# Designing a minibinder for bacterial mannose-6-phosphate isomerase

How does a small helical protein grip a surface of loops and strands where charged side chains, exposed backbone and nonpolar groups lie side by side? This site on bacterial mannose-6-phosphate isomerase poses that problem, since any polar group the binder covers needs a substitute for the water it loses.

Target sequence: MNTPENVRPWGRYDVLEEMPTHQVKRITVSPGGRLSYQRHKRREEFWVIISGQARLTLDDVESDHGPGEVLIVPFEAKHRVACIGDETLVFIEVQRGDYFGEDDIERFSDDYGREGTTTPHGE

Starting binder, 78 residues: SEEELQEAILAMFQEAEKYIIEKGGFSIYDEDIYEKMEEYYKNNEKEVKAYFKKLMKKYGLEEYSMEDLIKQFFSPHV

The predicted pose of the binder on its target:
Amino acid sequence: MNTPENVRPWGRYDVLEEMPTHQVKRITVSPGGRLSYQRHKRREEFWVIISGQARLTLDDVESDHGPGEVLIVPFEAKHRVACIGDETLVFIEVQRGDYFGEDDIERFSDDYGREGTTTPHGE
Amino acid sequence: SEEELQEAILAMFQEAEKYIIEKGGFSIYDEDIYEKMEEYYKNNEKEVKAYFKKLMKKYGLEEYSMEDLIKQFFSPHV
Repeated sequence: MNTPENVRPWGRYDVLEEMPTHQVKRITVSPGGRLSYQRHKRREEFWVIISGQARLTLDDVESDHGPGEVLIVPFEAKHRVACIGDETLVFIEVQRGDYFGEDDIERFSDDYGREGTTTPHGE
Repeated sequence: SEEELQEAILAMFQEAEKYIIEKGGFSIYDEDIYEKMEEYYKNNEKEVKAYFKKLMKKYGLEEYSMEDLIKQFFSPHV
């Protein structure tokens, strides 16, 4: 039996459109949920906050955002989003670039002070 | 339904996350929390798998691959 791949400890994502030049996802983050601190080289992201409250960490700078705000994650920018407050965070994410595989994602680790490493394909 | 399945998996993942964070003595606010959790799993594989199996029974997920669910649990995102 196959499990739905779109569930994570922080919530879920839903792929709304998938094209060679972009992907559109709806990201749903449970209260208290937080995504890993990461960056990617081959795409940039544009977020529209739909509901809930978000804490964005972008290149180590934190800012809080609510519904209707638009956020930009440039190529190679370190970023993380957290759902703050008691309301589920929902945002629409447009990923633009030429490659959207998970092996372009570098997570930041405290191991030996290195920049994040990509995981092998096939998560 | 698929929605009920997703809710069960989410609940199981949230409980597994809490367990690993508690056992490892981590903070959910650590910048590298997911990397710390994955390292704990690699160093304590039997313990974590046993707990995952218990949770899969609790949430009615015994038909699914534990290895696939664990891989999904640690997958990077966004």

All structures and outcomes here are computed predictions, and no binding has been measured. Each round makes one replacement in the parent, the best binder so far, and only improvements are carried forward.

## Round 1: isoleucine in place of Gln14

Does the binder hold the target better or worse with isoleucine in place of Gln14?

Prediction: Worse; modelled binding drops. Either side chain in helix 1 only grazes target Pro9 and Ser30, which explains little. Elsewhere, binder Asp32 loses contact with target Ser109.

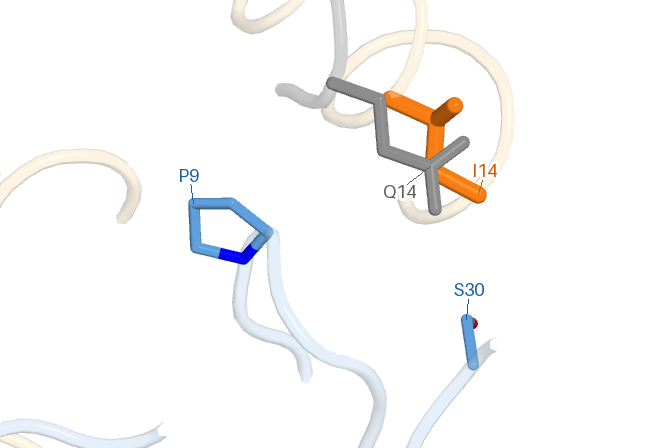
Isoleucine (orange) in place of Gln14 (gray), with target Pro9 and Ser30 in blue. Dashes in these pictures mark polar contacts in a single prediction; the discussion ignores those that don't recur across predictions.

## Round 2: tryptophan in place of Ile9

Does binding rise with tryptophan in place of Ile9?

Prediction: No, it is expected to fall. From helix 1, isoleucine rests against target Thr3, Pro4 and Val7. Tryptophan loses Thr3, as does binder Leu69, suggesting that the bulky ring disturbs a close fit.

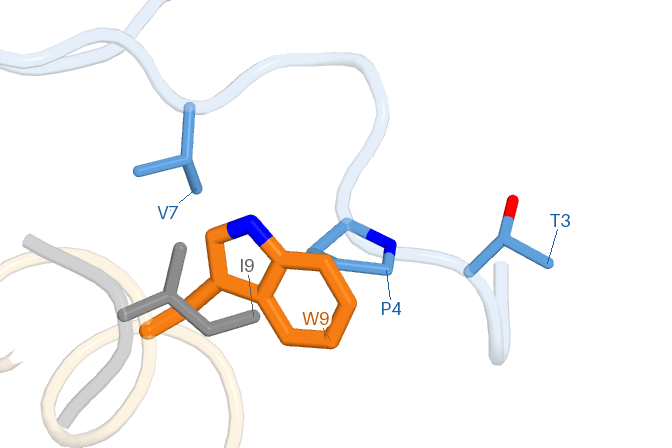
Tryptophan in place of Ile9, with target Thr3, Pro4 and Val7.

## Round 3: arginine in place of Glu39

Does arginine in place of Glu39 make a weaker binder?

Prediction: Not weaker, just about equivalent in the model. This helix 2 position makes no lasting target contact with either charge.

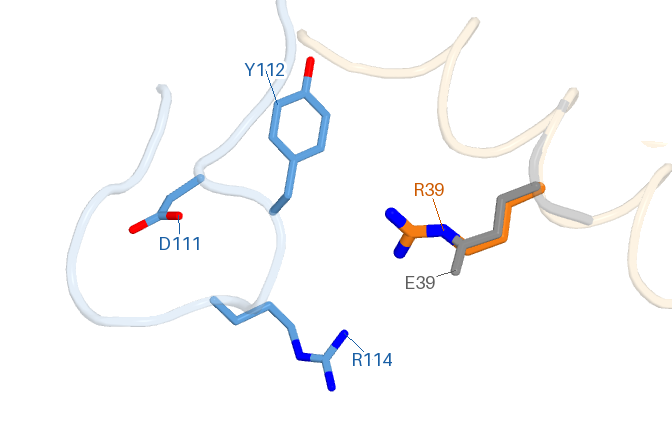
Arginine in place of Glu39, with target Asp111, Tyr112 and Arg114.

## Round 4: glutamate in place of Tyr29

Is the interaction likely to be reinforced by glutamate in place of Tyr29?

Prediction: Yes, likely reinforced, and this becomes the parent. Both loop residues hydrogen-bond to target Arg34 through their backbone, while binder Val78 gains a backbone hydrogen bond to target Gln95. Attraction to the arginine's positive charge may help, though no salt bridge appears.

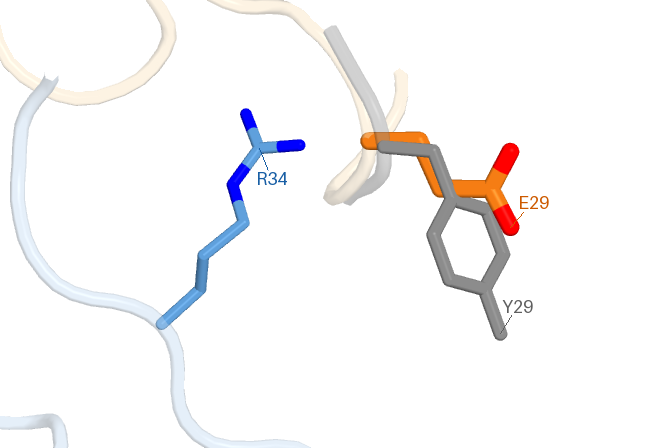
Glutamate in place of Tyr29, with target Arg34.

## Round 5: leucine in place of Glu31

Does binding go down with leucine in place of Glu31?

Prediction: No, computed binding goes up instead, and leucine is kept. The parent's loop glutamate only skims the surface, whereas leucine settles against target Tyr37, Thr57 and Arg80, whose carbon-rich portions plausibly suit it. Binder Ile28 and Tyr34 gain packing against target Arg34, although binder Glu29 and Asp30 lose their backbone hydrogen bonds to it.

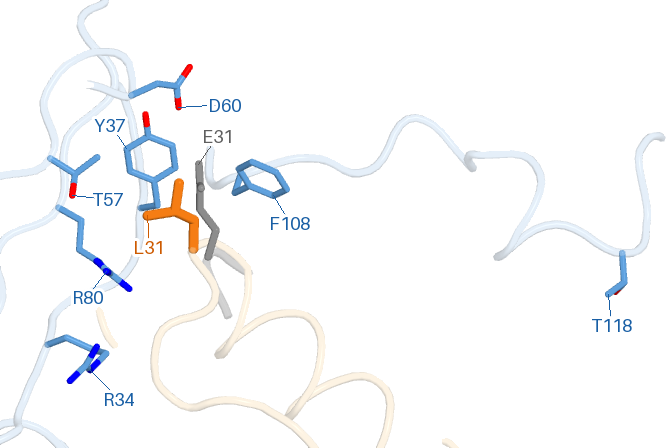
Leucine in place of Glu31, with target Arg34, Tyr37, Thr57 and Arg80.

## Round 6: aspartate in place of His77

Is binding better or worse with aspartate in place of His77, in the binder's tail?

Prediction: Neither; it is modelled as about the same. Histidine lies against target Glu102 and Ile105. Aspartate instead hydrogen-bonds to target Trp10 and Ser36 and touches Leu35, while binder Val78 loses Trp10. The gains and losses seem to cancel.

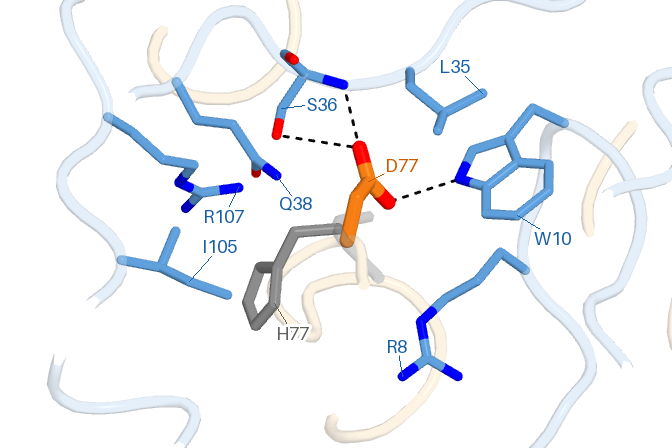
Aspartate in place of His77, with target Trp10, Leu35, Ser36 and Ile105.

## Round 7: tyrosine in place of His77

Does binding rise with tyrosine in place of His77?

Prediction: Yes, predicted binding rises, and tyrosine joins the parent. It gives up target Ile105, keeps Glu102, reaches Tyr13 and bonds through its backbone to Arg8. Binder Ser75 also gains hydrogen bonds to target Arg8 and Glu102. The larger ring may seat the tail better, outweighing a lost salt bridge between binder Glu35 and target Arg107.

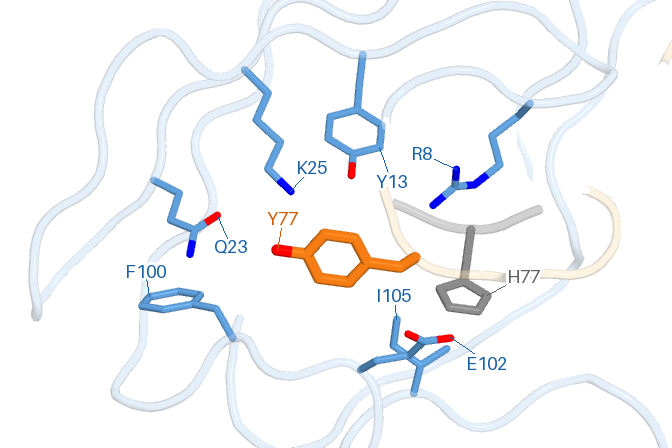
Tyrosine in place of His77, with target Arg8, Tyr13, Glu102 and Ile105.

## Round 8: histidine in place of Leu10

Might histidine in place of Leu10 weaken binding?

Prediction: No, the two binders are computed to be comparable. Both helix 1 residues touch target Gly11, and histidine adds hydrogen bonds to the backbone of target Pro9 and Gly11. These may merely repay the cost of stripping water from polar groups.

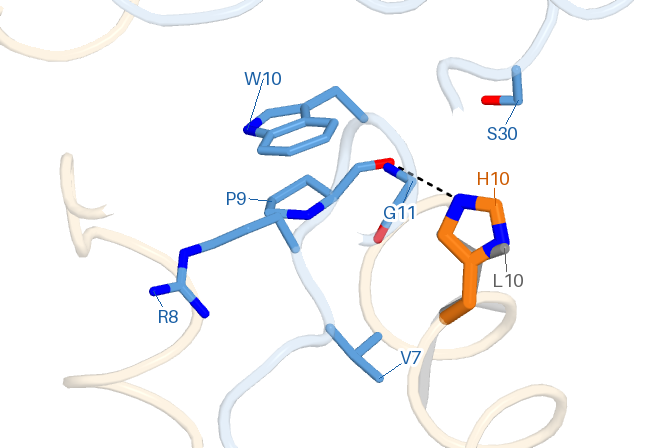
Histidine in place of Leu10, with target Pro9 and Gly11.

## Round 9: lysine in place of Glu2

Is lysine in place of Glu2 likely to reinforce the interaction?

Prediction: No, it is likely left as is. At the start of helix 1, either residue only brushes target Pro4, so charge probably matters little.

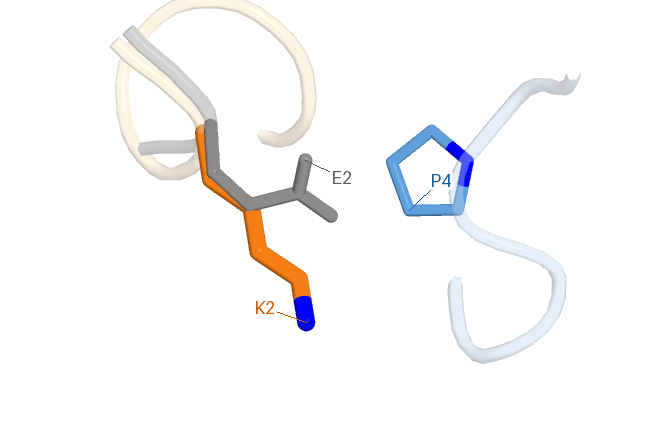
Lysine in place of Glu2, with target Pro4.

## Round 10: phenylalanine in place of Pro76

Does binding go down with phenylalanine in place of Pro76?

Prediction: Yes, it goes down in the model. Proline nestles against target Glu102, Ile105 and Arg107, its backbone bonded to Gln38. Phenylalanine contacts target Pro9, Trp10 and Ser36 instead, and binder Phe74 and Ser75 lose hydrogen bonds. Proline's rigid ring probably holds the tail in a favorable shape.

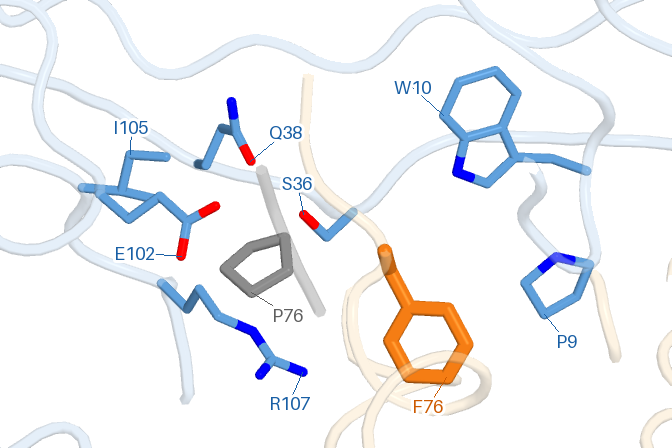
Phenylalanine in place of Pro76, with target Pro9, Trp10, Ser36 and Arg107.

## Round 11: glutamine in place of Tyr34

Does the variant with glutamine in place of Tyr34 bind better or worse?

Prediction: Far worse; expected binding drops sharply. From helix 2, tyrosine covers target Leu35 and Ser36 and hydrogen-bonds to the backbone of target Arg34. Glutamine hardly meets the target, apparently lacking the reach and broad ring to do either job.

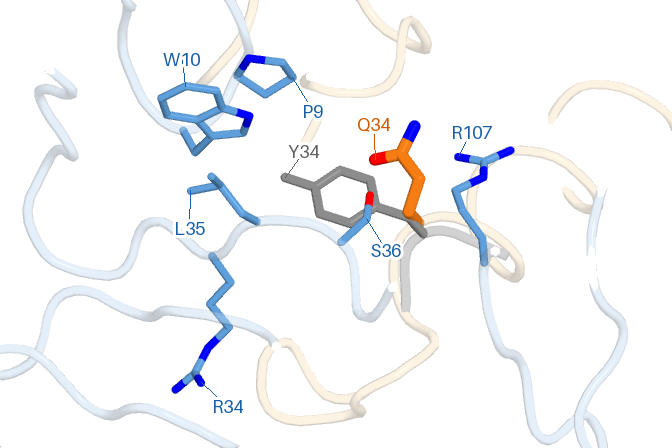
Glutamine in place of Tyr34, with target Arg34, Leu35 and Ser36.

## Round 12: lysine in place of Ile28

Does binding rise with lysine in place of Ile28?

Prediction: No, it is predicted to stay flat. Lysine preserves this loop position's packing and backbone hydrogen bond with target Arg34, despite bringing like charges together. Its hydrocarbon stem may stand in for isoleucine.

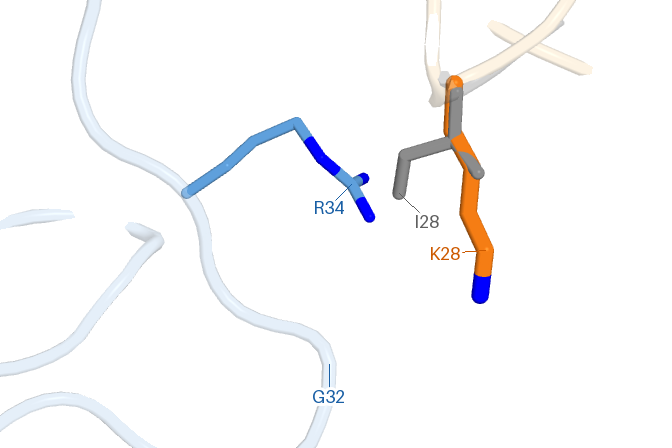
Lysine in place of Ile28, with target Gly32 and Arg34.

## Round 13: glutamate in place of Leu31

Does glutamate in place of Leu31 make a weaker binder?

Prediction: Yes, a much weaker one in the model. Restoring glutamate forms a salt bridge with target Arg80 but sacrifices leucine's packing against target Tyr37, Thr57 and Arg80. Binder Asp30 also loses its backbone bond to that arginine. As in round 5, nonpolar contact appears more valuable here than charge pairing.

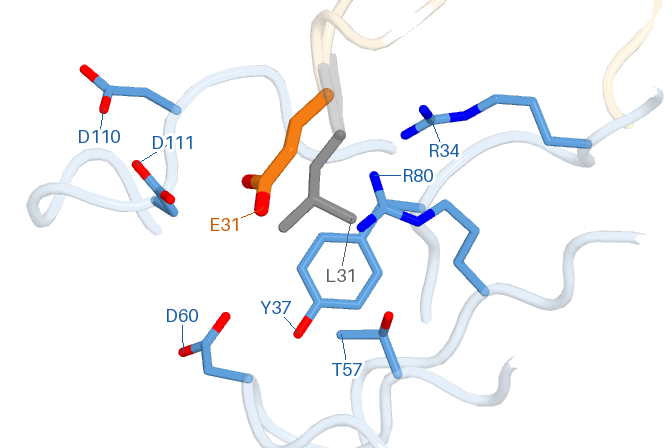
Glutamate in place of Leu31, with target Tyr37, Thr57 and Arg80.

## Round 14: tyrosine in place of Phe74

Is the interaction likely to be reinforced by tyrosine in place of Phe74?

Prediction: No, likely undermined. This helix 4 position loses its backbone hydrogen bond to target Arg107, and binder Ser75 loses bonds to target Arg8 and Glu102. The tail seems to shift, though the contacts do not reveal why an added hydroxyl would move it.

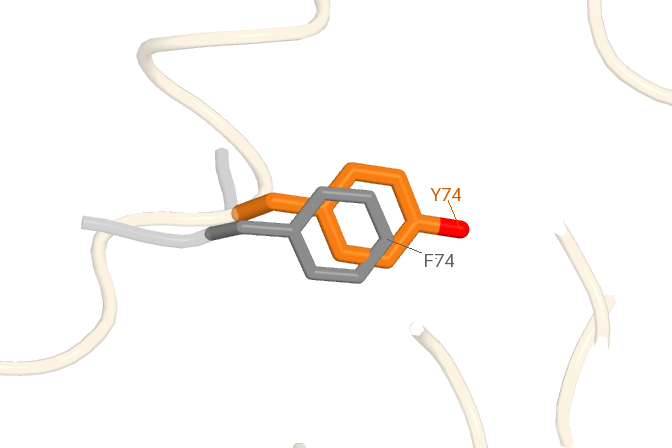
Tyrosine in place of Phe74, with no target residue near enough to draw.

## Round 15: tyrosine in place of Pro76

Does binding go down with tyrosine in place of Pro76?

Prediction: Yes, computed binding declines. Like phenylalanine, tyrosine abandons proline's partners for target Pro9, Trp10 and Ser36, and binder Phe74 and Ser75 again lose hydrogen bonds. This supports the idea that proline shapes the tail.

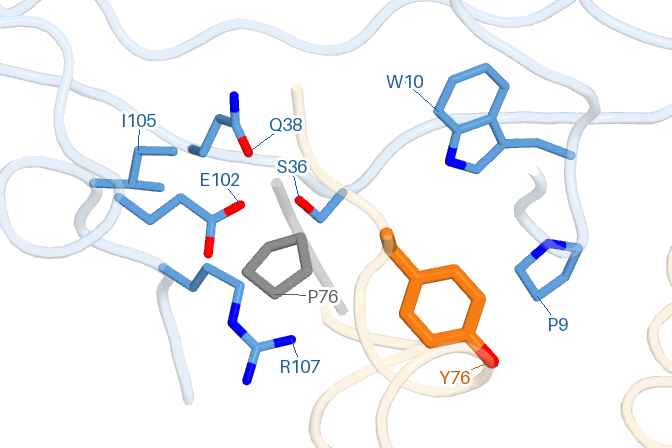
Tyrosine in place of Pro76, with target Pro9, Trp10, Ser36 and Arg107.

## Round 16: glutamate in place of Ile28

Is binding better or worse with glutamate in place of Ile28?

Prediction: Neither; expected binding is about the same. Glutamate keeps the packing and backbone bond with target Arg34. Since nonpolar, positive and negative residues fare alike, these shared contacts probably matter more than charge.

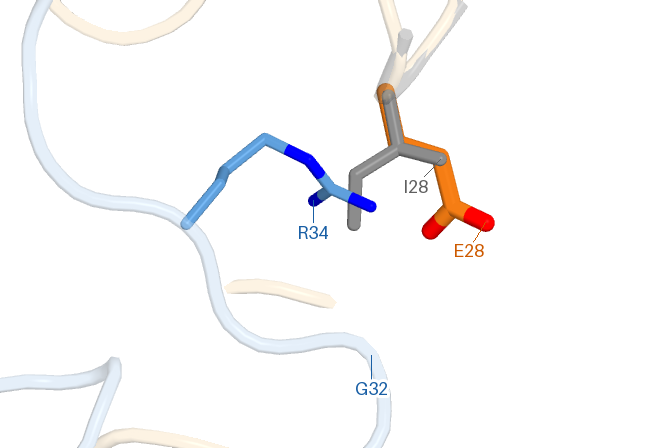
Glutamate in place of Ile28, with target Gly32 and Arg34.

## Round 17: alanine in place of Ser75

Does binding rise with alanine in place of Ser75?

Prediction: No, modelled binding falls. The backbone bond to target Arg8 survives, but the hydroxyl's bonds to target Arg8 and Glu102 vanish. Binder Pro76 also loses target Gln38, Glu102 and Ile105, suggesting that serine anchors its neighbor in the tail.

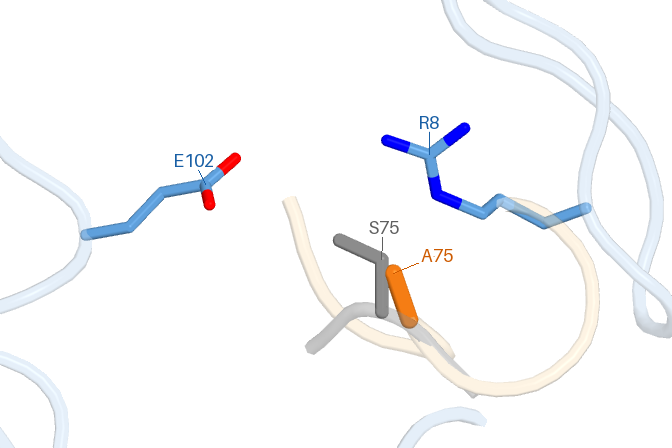
Alanine in place of Ser75, with target Arg8 and Glu102.

## What does this target want from a binder?

The best design carries glutamate in place of Tyr29, leucine in place of Glu31 and tyrosine in place of His77. It is predicted to bind far better than the starting binder, with a confidently modelled interface.

Final sequence: SEEELQEAILAMFQEAEKYIIEKGGFSIEDLDIYEKMEEYYKNNEKEVKAYFKKLMKKYGLEEYSMEDLIKQFFSPYV

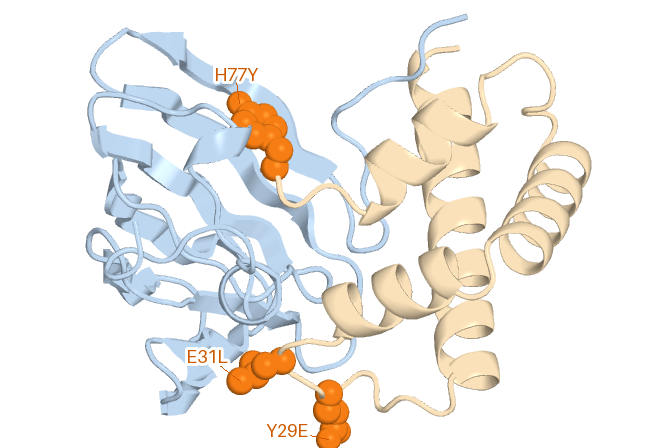
The final complex, with the target pale blue, the binder pale orange and its changed side chains, Glu29, Leu31 and Tyr77, as orange spheres.

In the binder's middle, the predictions most strongly favor nonpolar Leu31 against target Tyr37, Thr57 and Arg80, and aromatic Tyr34 for both packing and hydrogen bonding. They also prefer glutamate at binder position 29, for less clear reasons, and compact Ile9 against the target's N-terminal loop.

Toward the binder's C-terminus, they favor Phe74, a hydroxyl at 75, rigid proline at 76 and tyrosine at 77, a stretch that engages target Arg8, Tyr13, Glu102 and Arg107.

They argue against large aromatics at binder positions 9 and 76, isoleucine at 14, glutamate at 31, glutamine at 34, tyrosine at 74 and alanine at 75. Changing charge at 2, 28 or 39 offers no predicted gain, and a new hydrogen bond or salt bridge is best weighed against the packing and water it displaces.